# Pairing with an exposed strand on a DUF3783 protein

An exposed β-strand edge poses a mixed chemical problem. Its backbone offers hydrogen bonds to a precisely aligned partner, the greasy side chains beside it need covering, and nearby charges need either counterparts or room for water. The target here, a DUF3783 domain-containing protein from Lachnospiraceae, presents such an edge between two helices.

Target sequence: MKETVLVFNLTDKAMKLKLEQTLFPYHVRLKKVLLSDYNKTLGTILGLSEEEDSKPEPYAGGELDSPMLIFAGIADNKLNLMLQGLRNAKVTIAHKAILTPTNIGWTPLACFEELNREHEALHQNK

The starting minibinder, 86 residues long: MIFRLEGLTIRIERRRGYYVVTIYNERGRELKYFRYRSRRSGERLYRFRAPNGVEVVVRFRRGRPPVVIIRANDNDEYFYYAALPR

In silico complex, binder last:
């Protein structure tokens, strides 16, 4: 599959520029996901599965509460460098996850809600 | 499954009735071992801070694959949802 970073709800211009500049040398696809595509699974957004949802209607719900990044198909060593670069450039996006068979069938909203649950559990167990 | 991030190698296995998570350093030395058996009501959260300063948090939930949270520091974390064969 093509190495991809899915970008959701990143509207801060300075943060967008930092993300793009930081990831440019790694030759990964940055796919800025349209709100109207939130009716699709992550796998479908990536072009990995032909979901046979007969002509699903465009997503009409709300946006996520904050930005989210999904890292897909990126080898571990490259991903490590990318994550370090984002850290060094102070790209502060709290919802970052790696695509796996477990989350490939989630919609963006479902994925975001699961990440929020993990954040809550992590914070409550300090 | 095995993945290598932040100078660690993390192995996640499903065995009969339980999960095993093993964390190794870059040289292959085992640093930590977690084991979780399914229980009637079961969320468990295990934390391990590696010598390189990275924290690994593993959250086990009944009926769900584990999630591994890699925390490079208090403000920099990312999530790995395990996918394991049945």
């Amino acid at each position: 599959m093509k190495e991809t970073v899915l970008v959701f709800n990143l509207t801060d211009k300075a943060m967008k520029l930092k993300l793009e500049q930081t990831l440019f040398p790694y030759h990964v696809r940055l796919k800025k996901v349209l709100l109207s595509d939130y009716n699709k699974t992550l796998g479908t957004i990536l072009g990995l599965s032909e979901e046979e949802d007969s002509k699903p209607e465009p997503y009409a719900g709300g946006e996520l509460d904050s930005p989210m990044l999904i890292f897909a198909g990126i080898a571990d060593n490259k991903l490590n460098l990318m994550l370090q670069g984002l850290r060094n450039a102070k790209v502060t996006i709290a919802h970052k996850a790696i695509l796996t068979p477990t989350n490939i069938g989630w919609t963006p909203l479902a994925c975001f809600e699961e990440l929020n649950r993990e954040h809550e559990a992590l914070h409550q167990n300090k | 499954m095995i993945f290598r991030l932040e100078g660690l190698t993390i192995r996640i296995e499903r065995r009969r009735g339980y999960y095993v998570v093993t964390i190794y350093n870059e040289r292959g030395r085992e640093l930590k071992y977690f084991r979780y058996r399914s229980r009637r009501s079961g969320e468990r959260l295990y934390r391990f801070r590696a010598p390189n300063g990275v924290e690994v948090v593993v959250r086990f939930r009944r009926g769900r694959p584990p999630v591994v949270i890699i925390r490079a520091n208090d403000n920099d974390e990312y999530f790995y949802y395990a996918a394991l064969p049945r």

All structures here are generated by a model, and the effects on binding are predicted from them rather than measured.

In the starting design, the binder's last strand pairs with the target's edge, with Phe79 making backbone hydrogen bonds to target Lys96 and Ile98. Binder Tyr81 rests against target Trp106 and Leu115. On one flank, binder arginines meet Glu114 and Glu118 of a target helix. On the other, binder acids meet target Arg87. Every mutation below is in the binder, and each mutant is built on and compared with the best design so far.

## The paired strand and its approach

A72L+F79L+Y81P is predicted to weaken binding sharply. The model finds no reliable placement for this mutant, so its contacts are unknown. Proline is a plausible culprit: it lacks the backbone NH used in strand pairing, and it replaces a tyrosine whose backbone bonds to target Thr100.

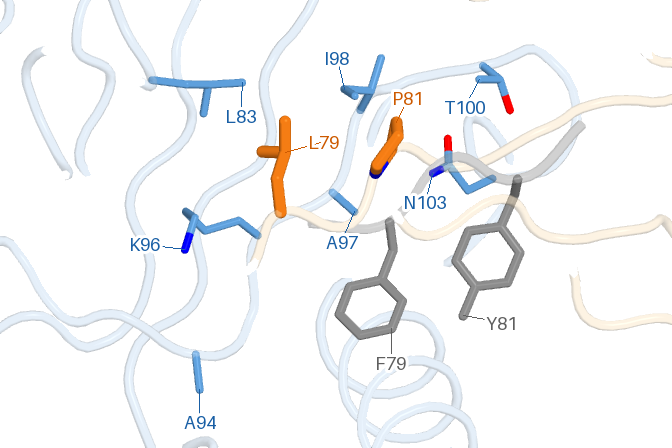
F79L and Y81P laid onto the earlier pose near target Lys96, Ile98 and Thr100, with old side chains gray, new ones orange and target residues blue. Only one of the repeated predictions is pictured each time, with dashes for its possible hydrogen bonds; some don't hold up in repeat predictions, and the text doesn't count them.

With E6Y+E77D+Y81F, predicted affinity decreases steeply. The binder shifts, and its Phe81 only grazes target Ala97 and Ile98, having left the site where tyrosine hydrogen-bonds to target Glu118 and the Glu114 backbone. The shorter binder Asp77 makes no lasting contact, while Tyr6 exchanges a salt bridge to target Arg87 for packing and a hydrogen bond.

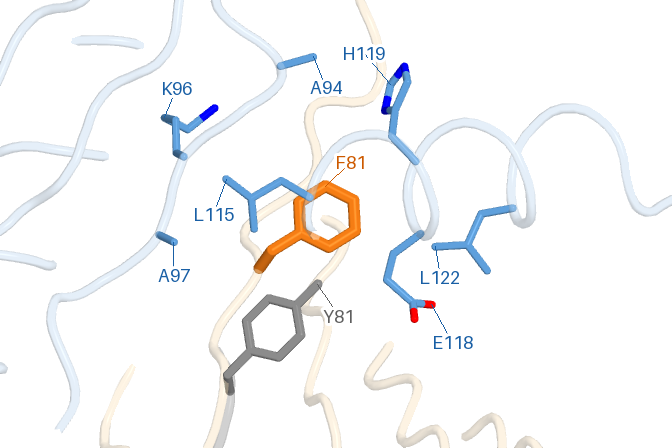
Y81F, with the old binder laid onto the new pose, near target Ala97, Leu115 and Glu118.

L45R+E77D+Y81F also comes out far behind in the prediction. All three new side chains merely brush the target, and binder Arg47 and Arg71 lose hold of target Leu122. The recurrence of E77D and Y81F suggests that glutamate's reach or tyrosine's hydroxyl matters, though it cannot separate the two.

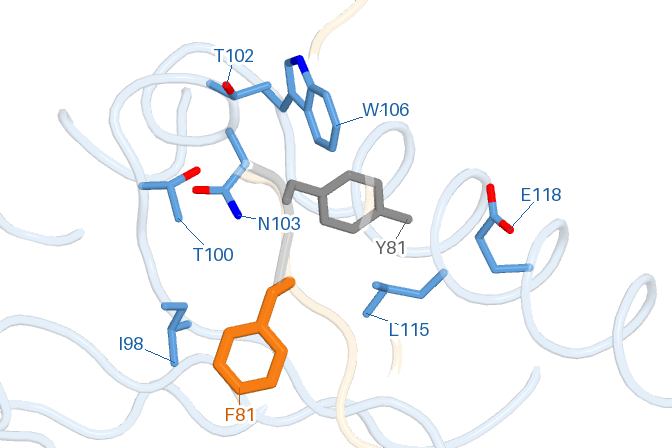
Y81F among target Ile98, Thr100, Trp106, Leu115 and Glu118.

R4E+R61Y+E77Y is computed to be strongly unfavorable. No dependable complex emerges, leaving only the old contacts as clues. The mutations remove binder Arg61, which forms salt bridges with target Glu114 and Glu118, and binder Glu77, which hydrogen-bonds to target His119. They also put an acid at a position that originally sits against target Asp76.

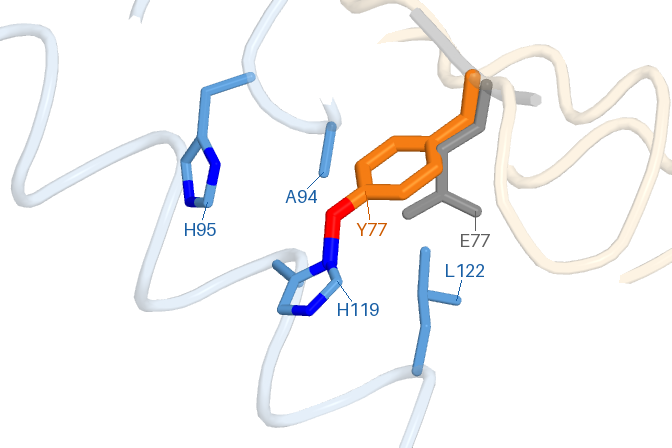
E77Y with target Ala94, His95, His119 and Leu122.

## The flanking helices and the strand's far end

E6D+L45R+R47Q is predicted to impair binding severely. Binder Asp6 keeps the bonds to target Asn80 and Arg87, so the trouble may lie on the opposite flank. There, binder Arg45 gives up leucine's packing against target Ala121, and Gln47 loses the hydrogen bond to the target's Leu122 backbone. Binder Glu77 also loses its backbone bond to target Lys96.

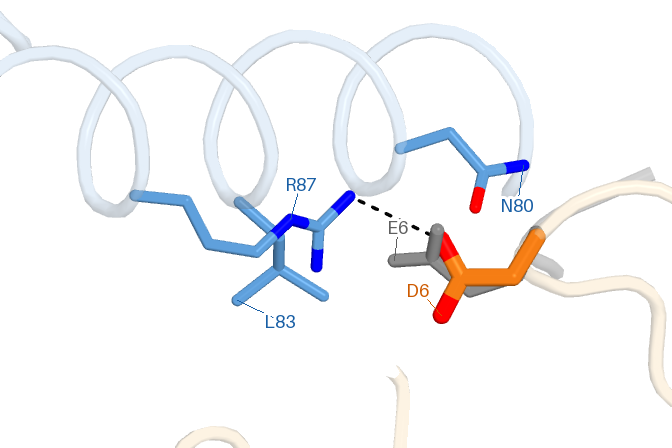
E6D beside target Asn80, Leu83 and Arg87.

For R64Q+D76F+Y81M, the prediction is a large decrease in affinity. Binder Gln64 loses the salt bridge to target Glu114, and Phe76 lies against target Arg87 and Lys96 without balancing their charges. Binder Met81 retains the backbone bond to target Thr100 but none of the tyrosine's packing. Any of these losses could contribute.

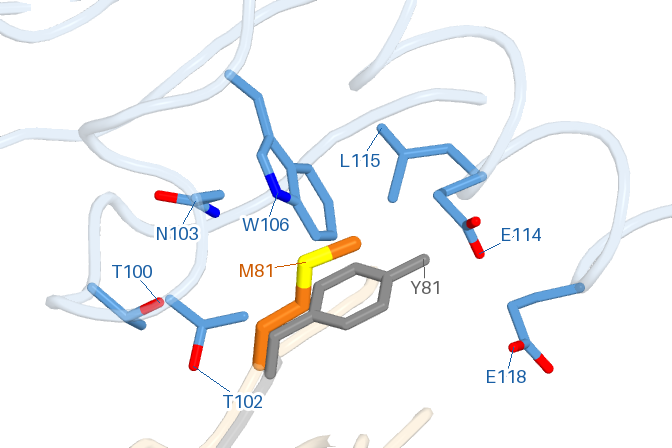
Y81M near target Thr100, Trp106, Glu114 and Leu115.

E6Y+L45A+F79V comes out behind in the prediction. Binder Val79 preserves the strand pairing, although its side-chain packing narrows to target Leu115. Binder Ala45 no longer reaches target Ala121, and Tyr6 again forfeits the salt bridge to target Arg87. With both flanks altered too, the cost cannot be assigned to valine.

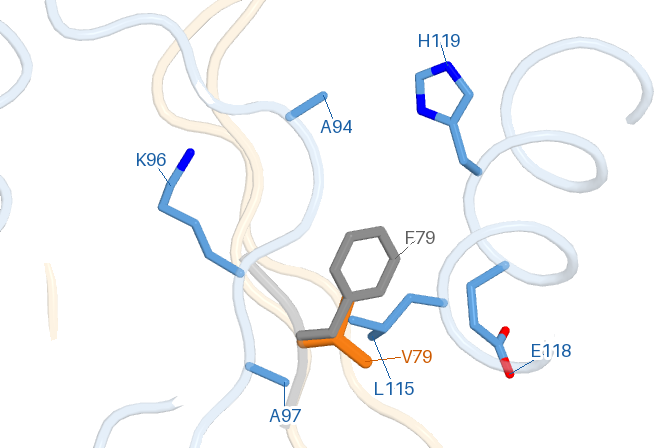
F79V with target Lys96, Ala97, Leu115 and Glu118.

Predicted binding weakens greatly with L5I+L45F+R59Q. Both hydrophobic replacements find new partners: binder Ile5 moves from target Leu79 to Asn80 and Leu83, and binder Phe45 from target Ala121 to Leu122. Neutral Gln59 cannot reproduce the binder's salt bridge to target Glu118, and the rearranged packing may be too little to compensate.

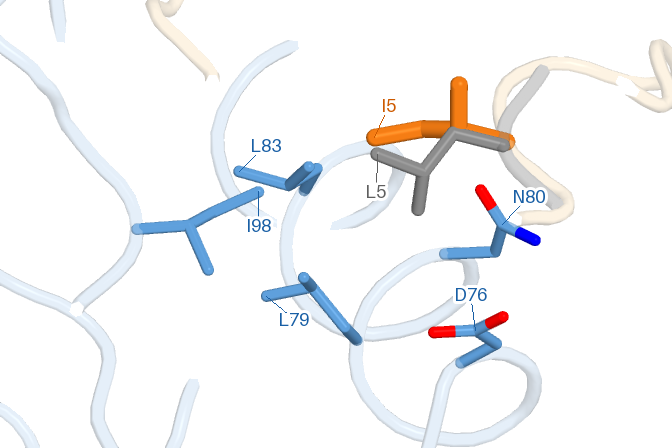
L5I near target Leu79, Asn80 and Leu83.

L45M+R47Q+Y81M is computed to be highly unfavorable. Binder Met81 touches target Trp106 and Glu114 but makes none of tyrosine's hydrogen bonds, while binder Met45 and Gln47 only skim the surface. A flexible, greasy chain seems a poor substitute for a ring with a polar tip.

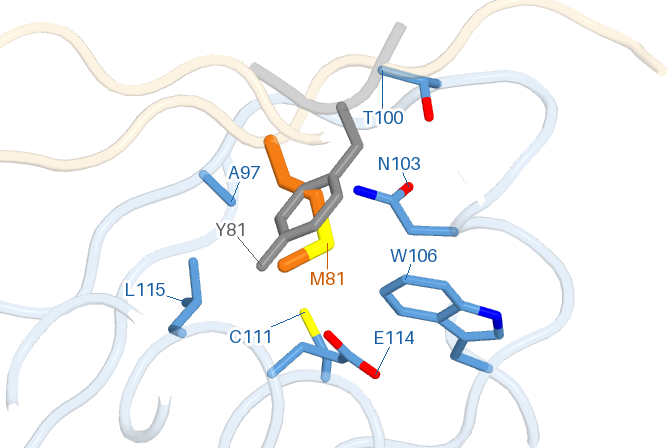
Y81M among target Thr100, Trp106, Glu114 and Leu115.

R64H+A72G+A83L falls far behind in the prediction. These binder loop positions originally contact target Glu114, Arg87 and Pro101, respectively. Lost charge, extra flexibility or added bulk might each matter, but the modelled placement is too uncertain for contacts to explain the result.

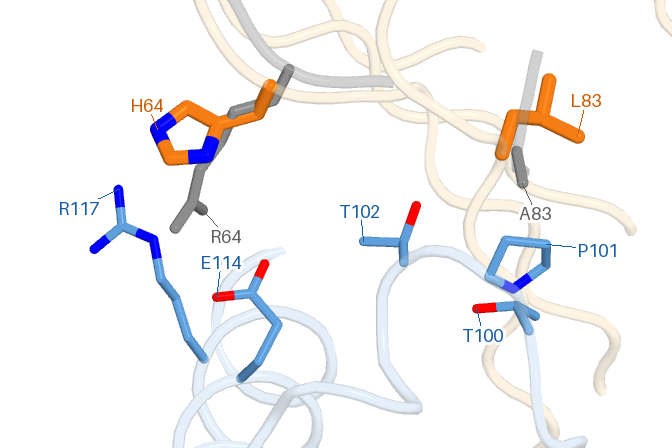
A83L and R64H with target Pro101, Thr102, Glu114 and Arg117.

## The strand's center and the preceding loop

R61N+F79W+Y81W is predicted to impair binding. Both tryptophans end up against target Leu83, across the strand from the Leu115 surface that the original rings cover, and binder position 79 loses its backbone pairing. Two enlarged rings may not fit the original arrangement together. Binder Asn61 also gives up the salt bridges to target Glu114 and Glu118.

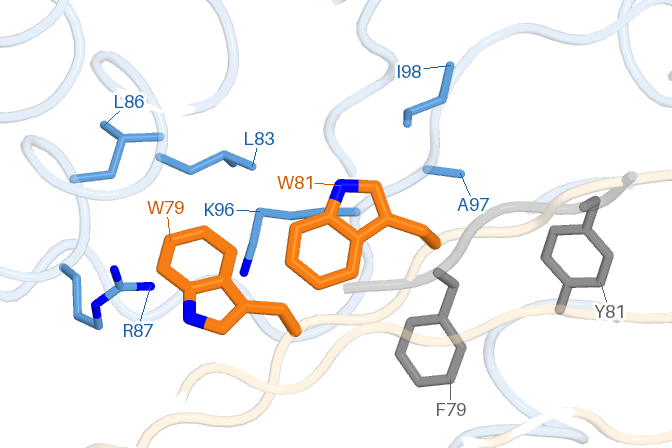
Y81W and F79W, with the old binder laid onto the new pose, near target Leu83, Arg87, Lys96 and Ile98.

With P65T+N73Q+Y78L, predicted affinity increases. Binder Leu78 keeps target Lys96 and Ile98 as neighbors, leaves Leu83, and gains Phe71 and Ala97, suggesting that the compact side chain settles more snugly against the target's sheet. Binder positions 65 and 73 make only glancing contact before and after, so leucine is the likeliest contributor, though it is not tested alone. Despite some lost helix contacts, this becomes the best design so far, and all three mutations carry forward.

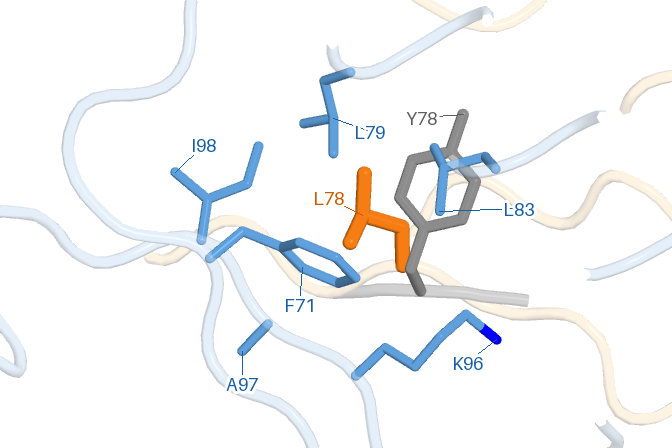
Y78L among target Phe71, Leu83, Lys96, Ala97 and Ile98.

A72R+E77Q+F79W leaves predicted affinity essentially unchanged and is not kept. With binder Tyr81 in place, Trp79 maintains the pairing and packing of phenylalanine, so tryptophan can fit here. Binder Gln77 keeps the backbone bond to target Lys96 and hydrogen-bonds to His119. Binder Arg72 rests against target Arg87, where repulsion may offset the added contact.

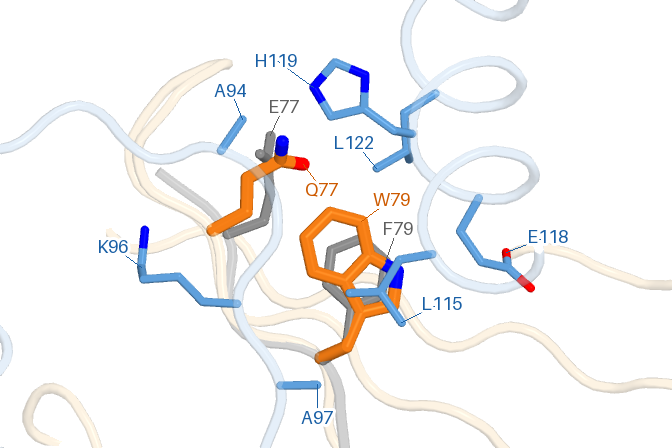
F79W and E77Q near target Lys96, Leu115, Glu118 and His119.

N75D+D76E+F79V is predicted to strengthen binding. Local contacts do not explain why: binder Asp75 loses a hydrogen bond to target His119, Glu76 bridges to target Arg87 but not Lys96, and Val79 covers less of the target while staying paired. Elsewhere, binder Leu45 and Arg47 engage target Ala121 and Leu122. Valine's preference for strands may help, but it also appears in an earlier losing mutant, so any benefit depends on its company. All three mutations join the best design so far.

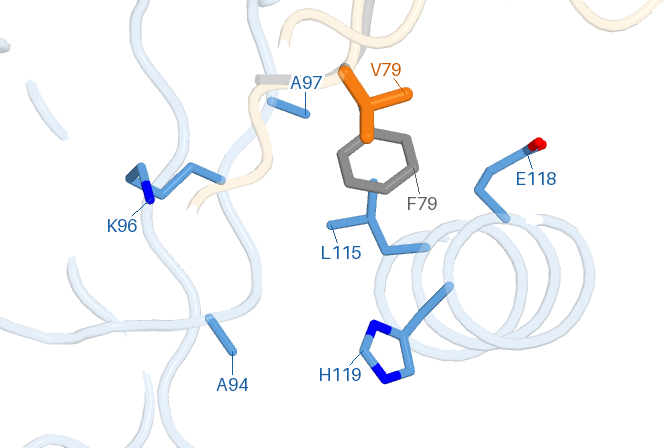
F79V beside target Ala97, Leu115, Glu118 and His119.

## The charged rim and neighboring hydrophobic patches

L45N+E76H+A83K brings a large decrease in predicted affinity. Binder His76 still touches target Arg87 but forms no salt bridge, and polar Asn45 scarcely meets target Ala121. Binder Lys83 lies against target Pro101 as alanine does, making the other two mutations the more evident suspects.

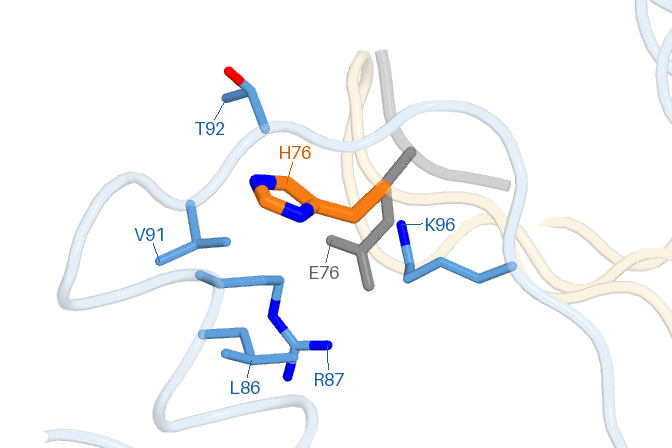
E76H near target Leu86, Arg87 and Lys96.

L5I+E6H+E77D is computed to be unfavorable. Binder His6 loses the salt bridge to target Arg87, and Ile5 slips off target Leu79. Binder Asp77, a methylene shorter than glutamate, loses the hydrogen bonds to target Lys96 and His119. Since glutamine preserves those bonds, length may matter more than charge here.

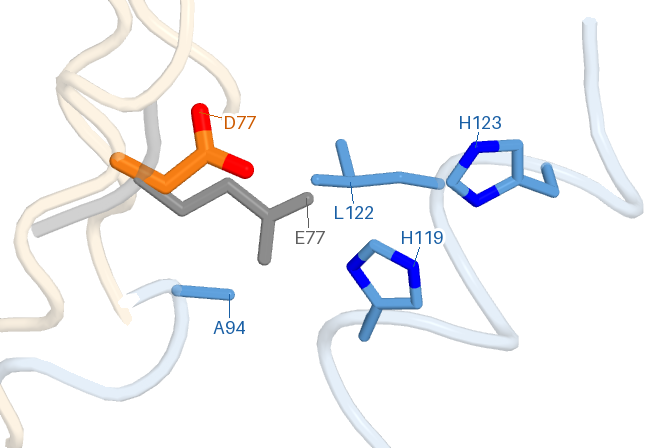
E77D with target Ala94, His119, Leu122 and His123.

R61F+R64H+A82M is predicted to weaken binding substantially. Replacing these binder arginines removes their salt bridges to the acidic patch formed by target Glu114 and Glu118, and the new rings find little to touch. Binder Met82 keeps the backbone bond to target Thr102, which points to lost charge pairing as the probable cost.

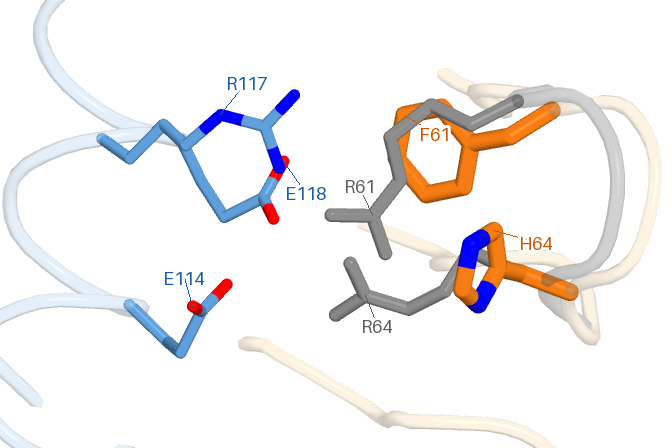
R61F and R64H beside target Glu114, Arg117 and Glu118.

R4W+I69V+L78F comes out behind in the prediction. Binder Phe78 keeps leucine's partners and adds target Leu79 and Leu83. Binder Trp4 gains packing around target Asp76 and Asn80, and binder Val69 still meets target Leu122. The contacts offer no clear explanation, but they show that touching more of the target need not improve predicted binding.

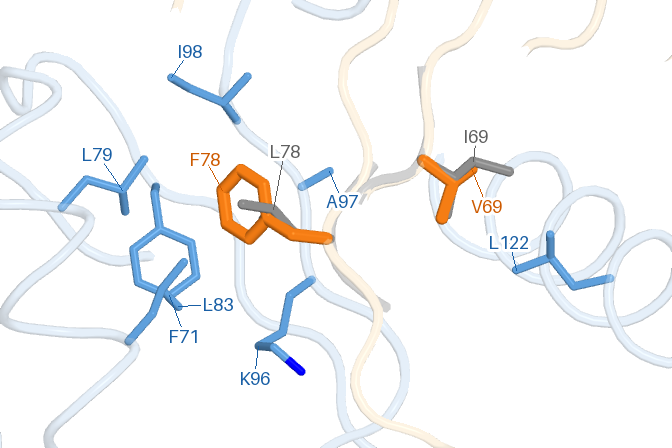
L78F and I69V with target Phe71, Leu79, Leu83, Ile98 and Leu122.

## What this target wants from a binder

The best design overall combines P65T+N73Q+Y78L with N75D+D76E+F79V. It comes out far ahead of the start in the prediction, with a confidently modelled interface.

Final sequence: MIFRLEGLTIRIERRRGYYVVTIYNERGRELKYFRYRSRRSGERLYRFRAPNGVEVVVRFRRGRTPVVIIRAQDDEELVYYAALPR

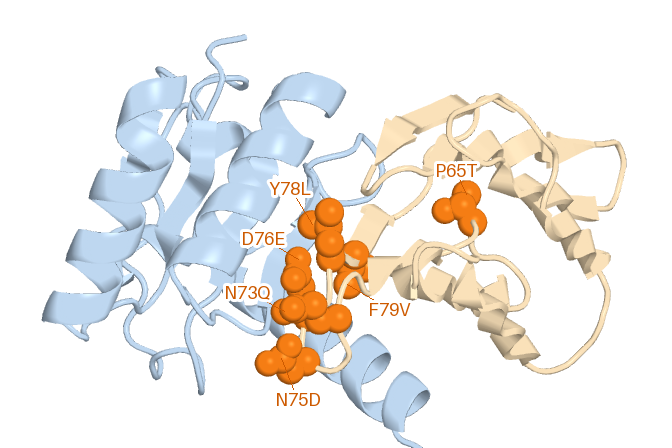
The whole final complex, with the target pale blue, the binder pale orange and side chains that differ from the start as orange spheres.

The predictions favor a binder strand that pairs with target Lys96 and Ile98 and continues its backbone bonds to Thr100 and Thr102. On that strand, they favor a compact hydrophobic residue such as leucine at 78. Position 79 is more permissive: valine, phenylalanine and tryptophan can all maintain the pairing and reach target Leu115. Binder Tyr81 supplies both a ring against target Trp106 and a hydroxyl for the target's Glu114 backbone. Every mutant replacing it falls behind, though always with other mutations present.

Around the strand, the predictions favor complementary charges: binder arginines at 59, 61 and 64 facing target Glu114 and Glu118, and binder acids at 6 and 76 facing target Arg87. Binder position 77 suits a polar side chain long enough to reach target His119, while binder Leu45 and Arg47 hold the target helix at Ala121 and Leu122.

The changes to avoid, by the same predictions, are proline in the paired strand, a shortened side chain at 77, and trading those salt bridges for bulk. Because the mutations come in groups, each of these preferences remains an inference.